Binder substitutions against the fumarate reductase iron-sulfur subunit

A helical glutamate stood out at this site on the bacterial fumarate reductase iron-sulfur subunit, beside cysteine-bearing loops and further acidic side chains. The binder was an 84-residue helical miniprotein. Every structure and binding effect here, however plausible, was computed and never measured.

Target sequence: MQVTILKYDPTRDAEPHYKTYEVPWKKHMTVLEAIVYIHEKHEPVAFDYSCRGRVCGRCALMLNGEPAMACFTHVKNQRNTLEPLRGFPVIRDFIVDKSKVHDAIGRILTRVIEKPVTDRDKILAPMDPVLARKIGAIEWCCRCLSCVAACPVINEKKDQEKFIGPAGIVATALRYYDPFDEADRVSEAVQNGLFECIQCGRCNEVCPADEIEHLKIYAELRKVAKERGLKPKKK

Starting binder: GRRRRRRQREAARRLRENRIFREYFEELGEDMEEFLERIENAEDIDDVSELLKQQKEIRRQYDSDSEEYRELRRNFYEVFRSLA

Folding the sequences together gives this model.
Amino acid sequence: MQVTILKYDPTRDAEPHYKTYEVPWKKHMTVLEAIVYIHEKHEPVAFDYSCRGRVCGRCALMLNGEPAMACFTHVKNQRNTLEPLRGFPVIRDFIVDKSKVHDAIGRILTRVIEKPVTDRDKILAPMDPVLARKIGAIEWCCRCLSCVAACPVINEKKDQEKFIGPAGIVATALRYYDPFDEADRVSEAVQNGLFECIQCGRCNEVCPADEIEHLKIYAELRKVAKERGLKPKKK
Amino acid sequence: GRRRRRRQREAARRLRENRIFREYFEELGEDMEEFLERIENAEDIDDVSELLKQQKEIRRQYDSDSEEYRELRRNFYEVFRSLA
Repeated sequence: MQVTILKYDPTRDAEPHYKTYEVPWKKHMTVLEAIVYIHEKHEPVAFDYSCRGRVCGRCALMLNGEPAMACFTHVKNQRNTLEPLRGFPVIRDFIVDKSKVHDAIGRILTRVIEKPVTDRDKILAPMDPVLARKIGAIEWCCRCLSCVAACPVINEKKDQEKFIGPAGIVATALRYYDPFDEADRVSEAVQNGLFECIQCGRCNEVCPADEIEHLKIYAELRKVAKERGLKPKKK
Repeated sequence: GRRRRRRQREAARRLRENRIFREYFEELGEDMEEFLERIENAEDIDDVSELLKQQKEIRRQYDSDSEEYRELRRNFYEVFRSLA
């Protein structure tokens, strides 16, 4: 079978270029296995992975114009065009700079605790089972950023400063559900572009975690924001 | 209201005619018309969990870059937009 890769090394190449490789077809071959074969048998390719099991997020890329986790996605029968994950600066081949979004998520996920709880009975109290399930669902996020790569608001605008993207809003929701977090997470979501979302479902569609329901998370946060009078005025 | 329900009926009608959608439900052995009724009768975003699940399953089984799948996606978007 033929596999086409968008190759790029900024120290050698004036611009990215497509190159096509022959890869032996194998039933249930993953995109990651195809890349490893090319790297070992044809020529070096810069790519990232670790777990091979959909938990680390490092292998996310574009397959035929769609976000995919390379370790978790089978090669297609007819066409396999592989590109770096959309919307991020390319370092080399499949290696992209995710740091802007990952650092923002890291800041969001840091709890804000002004008055630590020291009462053992309160610390050990059972969590509301509805909140526990919502938190547990979001914790399946591997931060691959496929949702960001699929988002039309992020990728059709020149400037991403007003919308942090699906992964950032989901991270904000994790702390919104967190009973020990004291930050105003609804205002934070609004400030980070909660209402820039067009509610198209692309993030949900491409997310490797079935447990995360992006549209329902957005709807909950937007409802609370509206009840609090936080909806931005339209231009 | 009435305008939301109309958009949901139109999306269901277009999905009924979509080749990938019909093939998926035929292979699954599930009643496609029953699923389309759930689309038409959805009242709010809390009703979409099954729709989200089915869209992801179809995406995994079919070429998500194809025109037929992109048409399917647009119809799911119309449902989500009407409920949001």

That glutamate was target E205. The binder met the site mainly through its fourth and fifth helices, and residues numbered above 84 all belong to the target. Each round altered the binder and compared the result with the reference, the best design so far, initially the starting sequence.

1. With L36F, L52Y and Q54I, predicted binding came out weaker than for the reference. Positions 36 and 54 had no steady target contact before or after. On the fourth helix, L52 had rested against N204 and E213; tyrosine kept N204 but traded E213 for L215, and binder S49 lost its hydrogen bonds to E213 and K216. The ring may have shifted the helix.

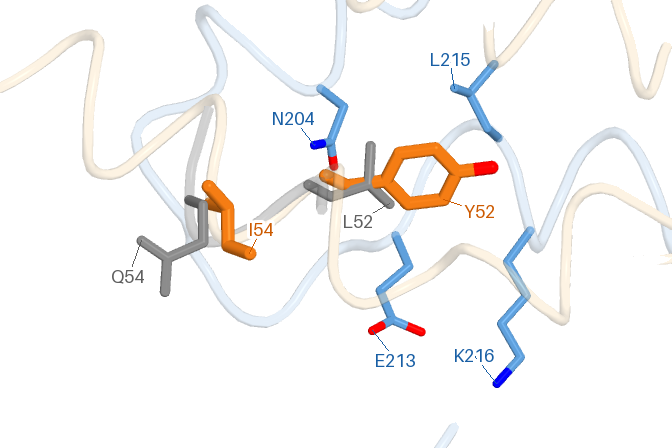
L52Y and Q54I near target N204, E213, L215 and K216, with old side chains gray, new ones orange and target residues blue. Throughout, dashed lines are the polar contacts of just the one model drawn; the text goes by what most predictions agree on, which may be fewer bonds.

2. R59Q with Y62K seemed to diminish predicted affinity sharply, and no reliable complex emerged. Binder R59, late in the fourth helix, had formed salt bridges with target E66 and E205 and a hydrogen bond to the target's P67 backbone. Loop residue Y62 had only grazed target K76, so position 59 was the likelier cause.

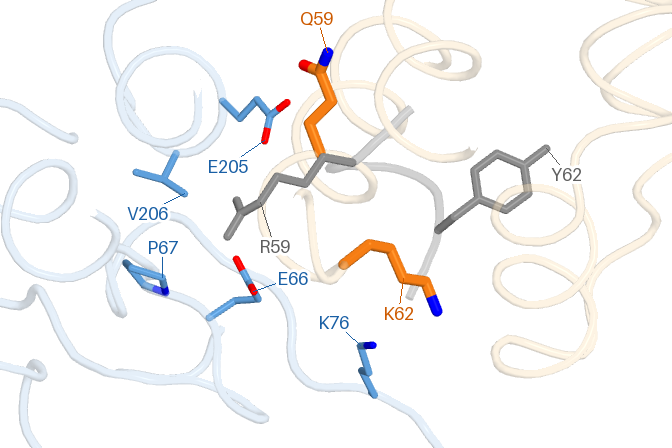
R59Q and Y62K with target E66, P67, K76, E205 and V206.

3. For L52E, R60E and S64D, the prediction was greatly reduced binding, with no dependable pose. Binder R60 had paired with D210, L52 had lain against E213, and S64 had brushed target E66. Each substitution thus put a carboxylate near another, which suggested repulsion.

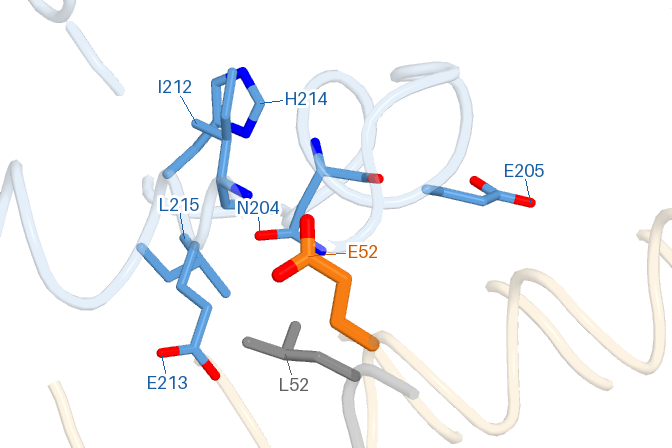
L52E overlaid on the reference pose, with target N204, E205, E213 and L215.

4. With L52H, K56E and R60I, computed binding was far weaker, and the binder could not be placed with confidence. K56, midway along the fourth helix, had bonded to the C207 and A209 backbone and paired with D210. Glutamate cannot donate those hydrogen bonds, and isoleucine at 60 removed the other charge facing D210.

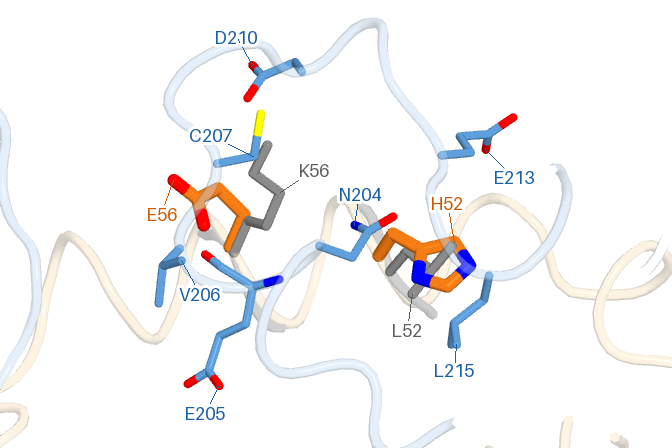
L52H and K56E overlaid on the reference pose, with target N204, C207, D210 and E213.

5. I45L, L52A and K56N appeared to cut predicted affinity severely, leaving the pose uncertain. I45 had sat against L215, K216 and A219 on a target helix. Leucine was a conservative replacement, whereas alanine offered N204 less surface and asparagine lacked lysine's reach and charge. Their separate costs were unknown.

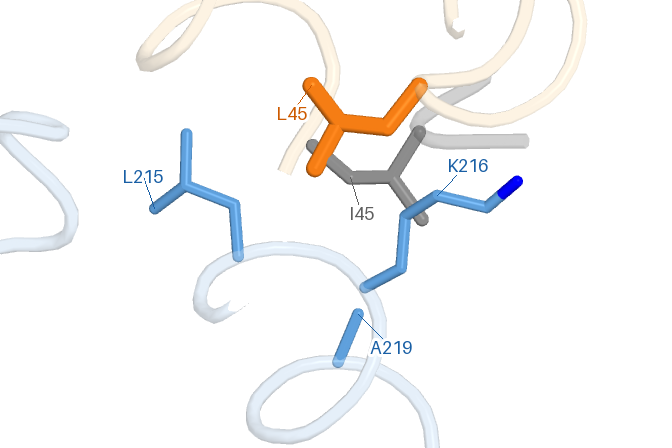
I45L overlaid on the reference pose, with target L215, K216 and A219.

6. The computed verdict on R59Y, S64T and Y77K was much poorer binding, without a trustworthy complex. Tyrosine at 59 may have been too bulky between target E66 and E205. On the fifth helix, lysine brought a charge to where Y77 had covered uncharged Q199 and C200.

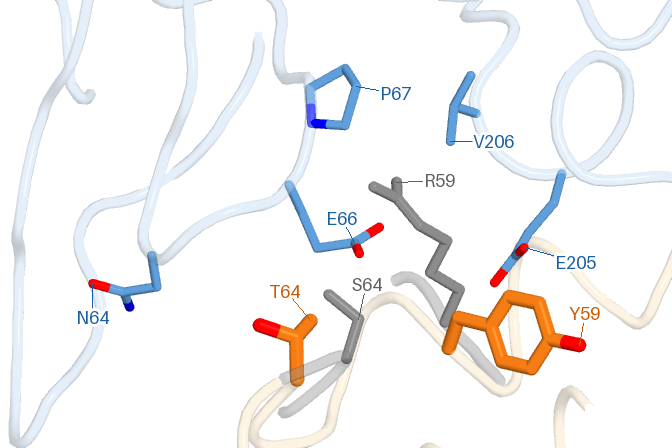
R59Y and S64T overlaid on the reference pose, with target E66, P67, E205 and V206.

7. With R59M, Y62S and Y77G, modelled binding fell far below the reference. Methionine still leaned on E205 but made none of arginine's polar contacts, and S62 had no steady partner. G77 hardly reached Q199 and C200, and glycine also tends to loosen a helix. Binder L52 and Y69 lost their packing against E213 and E205, respectively.

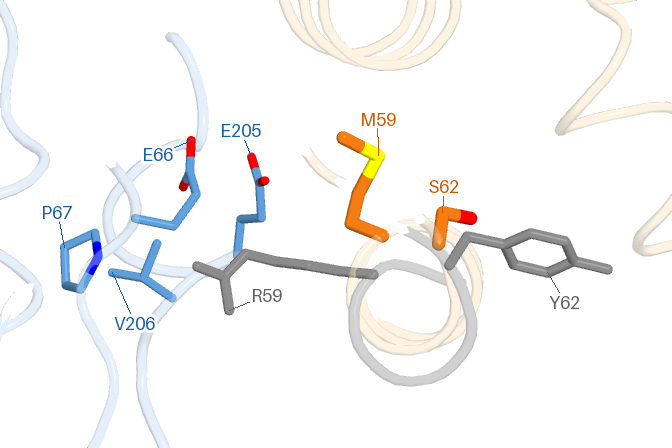
R59M and Y62S with target E66, P67, E205 and V206.

8. Y77A with R81Q seemed to enhance predicted affinity, and this design became the reference. Alanine gave up Q199 but stayed against C200. Near the end of the fifth helix, R81 had only skimmed Q199, whereas glutamine hydrogen-bonded to the I198 backbone. Binder D46 also gained a salt bridge with K216, though some fourth-helix contacts lapsed. Smaller side chains perhaps let the helix settle against the loop, but neither substitution was tested alone.

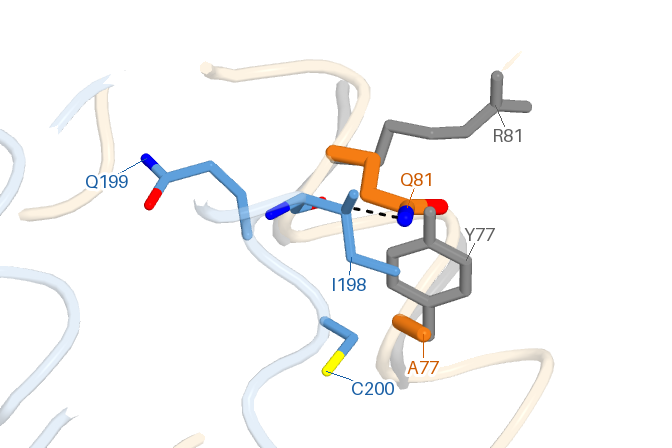
Y77A and R81Q with target I198, Q199 and C200.

9. For R59K with Y69E, the prediction was reduced binding. Lysine kept the salt bridge to target E66 and the packing on E205 and V206, but lost the polar links to E205 and target P67. Y69, on the fifth helix, had both touched and hydrogen-bonded to E205; glutamate made no steady contact, plausibly because the two acids repelled.

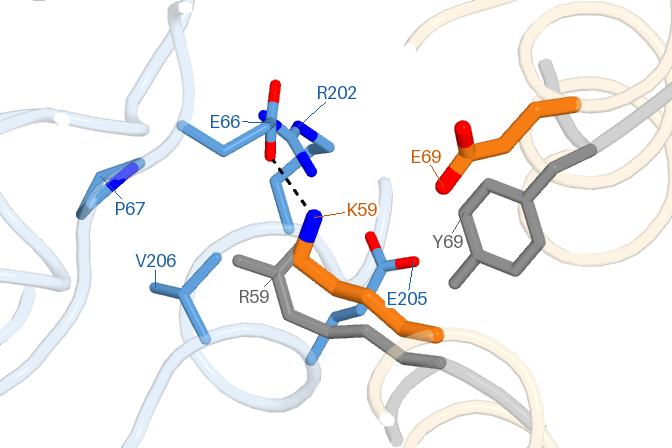
R59K and Y69E with target E66, P67, R202, E205 and V206.

10. With S49Y, Q55N and S64H, predicted binding came out far weaker. Tyrosine exchanged serine's hydrogen bond to K216 for one to E213 and lay against both residues. N55 touched E205 as glutamine had, and H64 now rested on target E66. The contacts did not explain the loss.

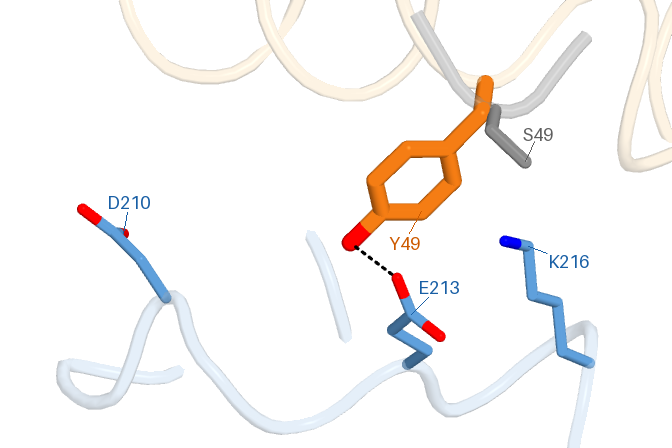
S49Y with target D210, E213 and K216.

11. Q54A, R59H and S64T appeared to raise predicted affinity, and all were carried into a new reference. Position 54 still had no steady contact, and 64 still only brushed target E66. Histidine gave up arginine's salt bridges but hydrogen-bonded to target E66, stayed against E205 and V206, and no longer put a like charge beside R202. Binder L52 gained a backbone hydrogen bond to N204 and packing against N204 and E213, while K56 now bonded to N204 and the A209 and I212 backbone. A compact polar ring may have let the helix reseat, though its share was not isolated.

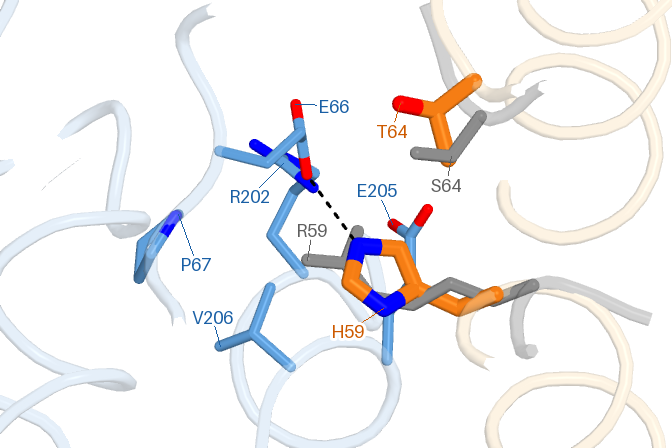
R59H and S64T with target E66, P67, R202, E205 and V206.

12. The computed call on D46Q, Q55Y and F80Y was greatly reduced binding, with no credible pose. D46 had scarcely touched K216, but Q55 had hydrogen-bonded to N204 beside E205, where a ring might not fit. F80, on the fifth helix, had covered G201 and L215, a nonpolar patch probably ill suited to a hydroxyl.

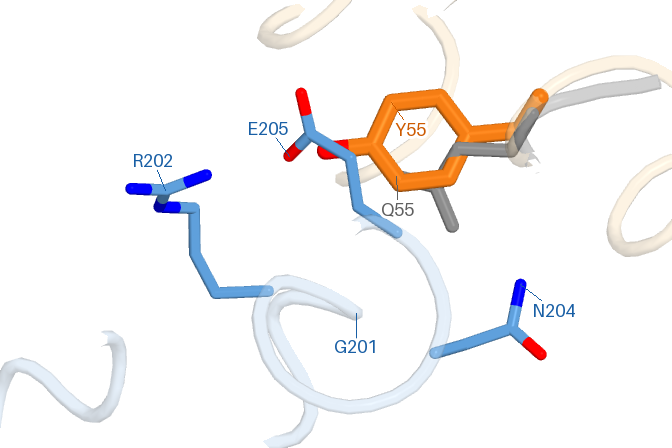
Q55Y overlaid on the reference pose, with target G201, R202, N204 and E205.

13. With K56A and F80S, predicted binding was far weaker and the complex was unresolved. Alanine could not replace lysine's hydrogen bonds to N204, A209 and I212, and serine offered G201 and L215 little nonpolar surface. Both helices had probably lost an anchor.

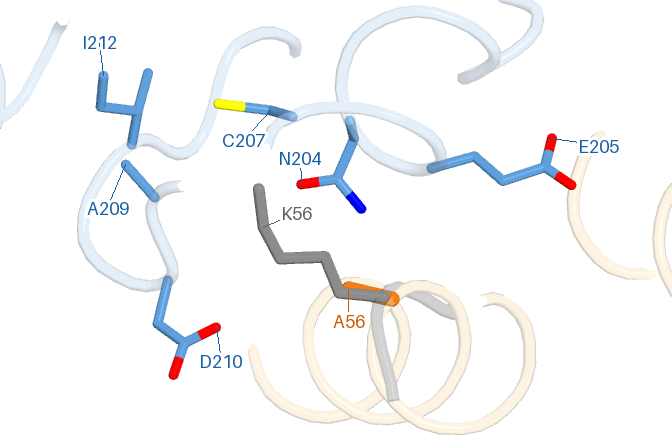
K56A overlaid on the reference pose, with target N204, A209, D210 and I212.

14. I45M with A77S seemed to leave predicted affinity about intact, and the reference stood. Methionine lay against L215 and K216 as isoleucine had. Serine kept alanine's contact with C200 and added a hydrogen bond to its backbone. Binder S49 and H59 also gained hydrogen bonds, to no net benefit, perhaps because these displaced equally good bonds to water.

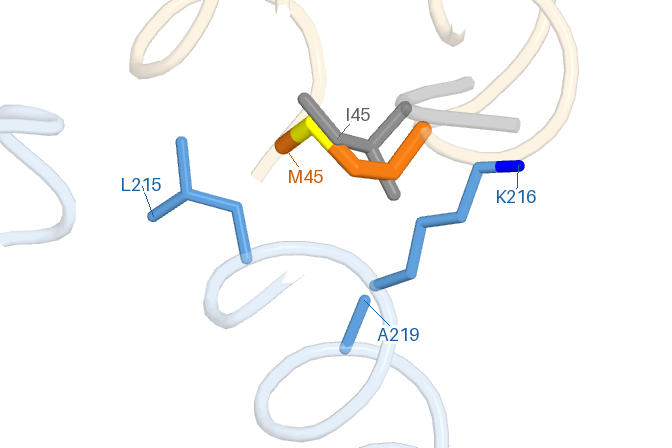
I45M with target L215, K216 and A219.

15. For L52E, Q55L and K56S, the prediction was much weaker binding, with no reliable placement. All three positions had gathered around N204. Leucine could not supply glutamine's hydrogen bond, serine was probably too short to reach lysine's backbone partners, and glutamate at 52 would have faced E213.

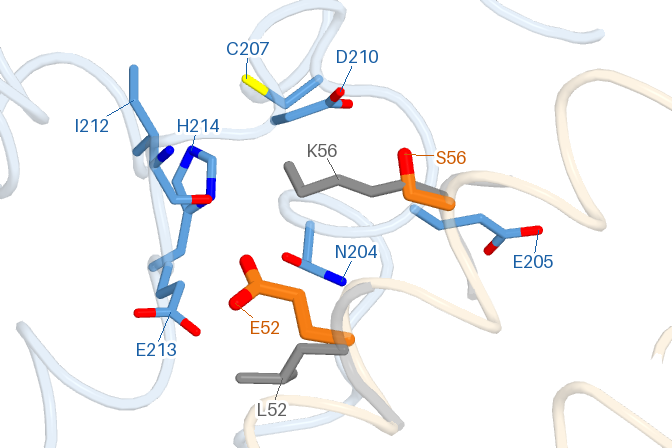
K56S and L52E overlaid on the reference pose, with target N204, D210, I212 and E213.

16. With R60I, Y69L and A77G, modelled binding came out far below the reference. R60 had paired with D210 and bonded to the C207 and P208 backbone; isoleucine merely grazed target K76. L69 lost tyrosine's hold on E205, G77 hardly met Q199 and C200, and binder L52 and Q55 lost their hydrogen bonds to N204. The polar network seemed to have loosened throughout.

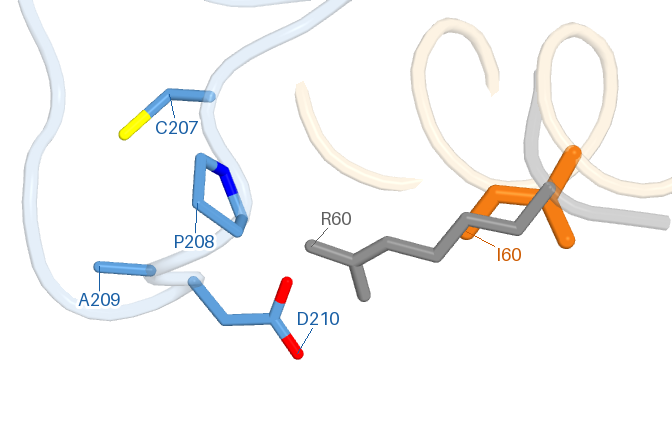
R60I with target C207, P208, A209 and D210.

17. R60G, A77F and Q81S appeared to lower predicted affinity steeply, and no dependable complex was found. Glycine removed the charge facing D210, phenylalanine restored bulk beside C200, and serine may have fallen short of the I198 backbone. Since tyrosine had been accommodated at 77 originally, bulk alone was an unlikely explanation.

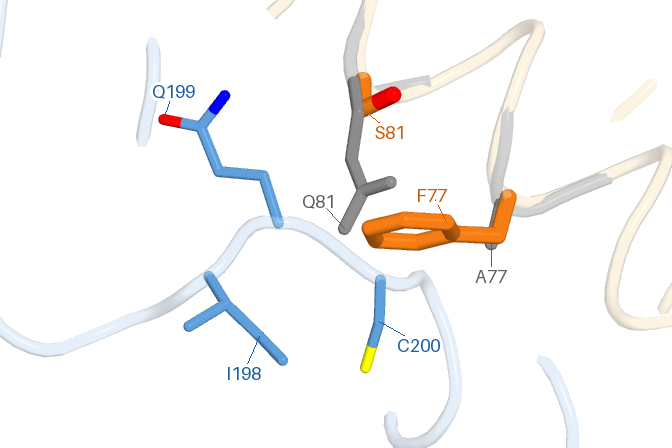
A77F and Q81S overlaid on the reference pose, with target I198, Q199 and C200.

18. The computed verdict on A77L with F80Q was greatly reduced binding. Leucine still touched C200, while glutamine kept L215 but lost G201. Farther off, binder L52 came away from N204 and E213, and K56 lost a hydrogen bond to N204 while gaining one to the C207 backbone. A poorer fit of the fifth helix may have disturbed the fourth.

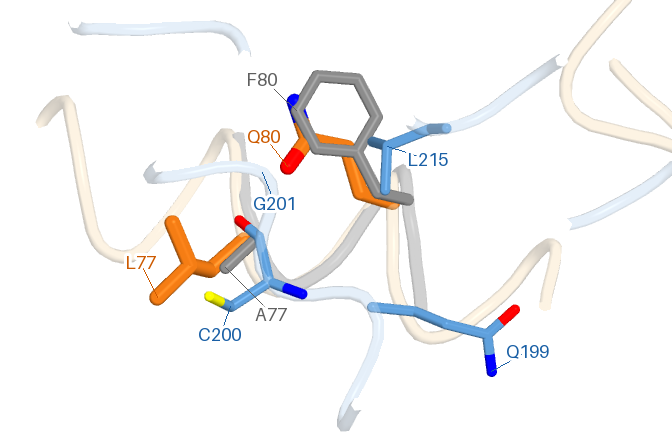
F80Q and A77L with target Q199, C200, G201 and L215.

The best design overall came from round 11 and carried Q54A, R59H, S64T, Y77A and R81Q. Its interface was modelled with confidence, and its predicted binding was far better than that of the start.

Final binder: GRRRRRRQREAARRLRENRIFREYFEELGEDMEEFLERIENAEDIDDVSELLKAQKEIHRQYDTDSEEYRELRRNFAEVFQSLA

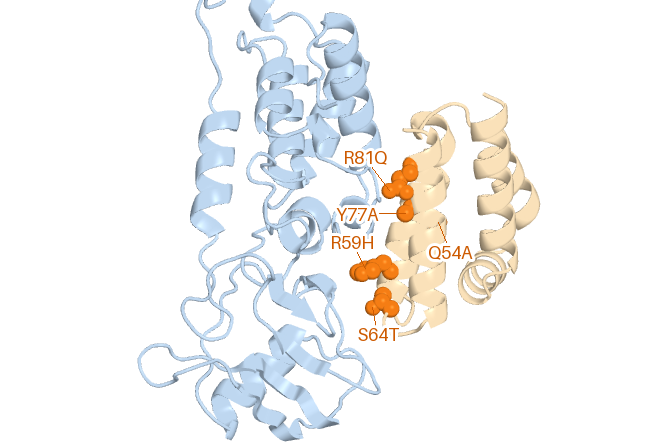
The whole final complex, with the target pale blue, the binder pale orange and side chains that differ from the start as orange spheres.

Since substitutions always came in groups, the lessons for single positions remained inferences. The predictions favored long, positive side chains at binder K56 and R60, reaching the loop backbone and D210, with L52 and Q55 seated on N204. Around target E66 and E205 they favored hydrogen-bond donors: histidine at 59, tyrosine at 69 and the untested R73. Nonpolar contact came from isoleucine or methionine at 45 against L215 and K216, and phenylalanine at 80 over G201 and L215. Alanine or serine at 77 suited C200, with Q81 bonding to the I198 backbone. The predictions argued against new acids facing the target's carboxylates, loss of positive charge at 56 or 60, tyrosine at 49, 52 or 55, glycine at 77, and polar replacements for F80.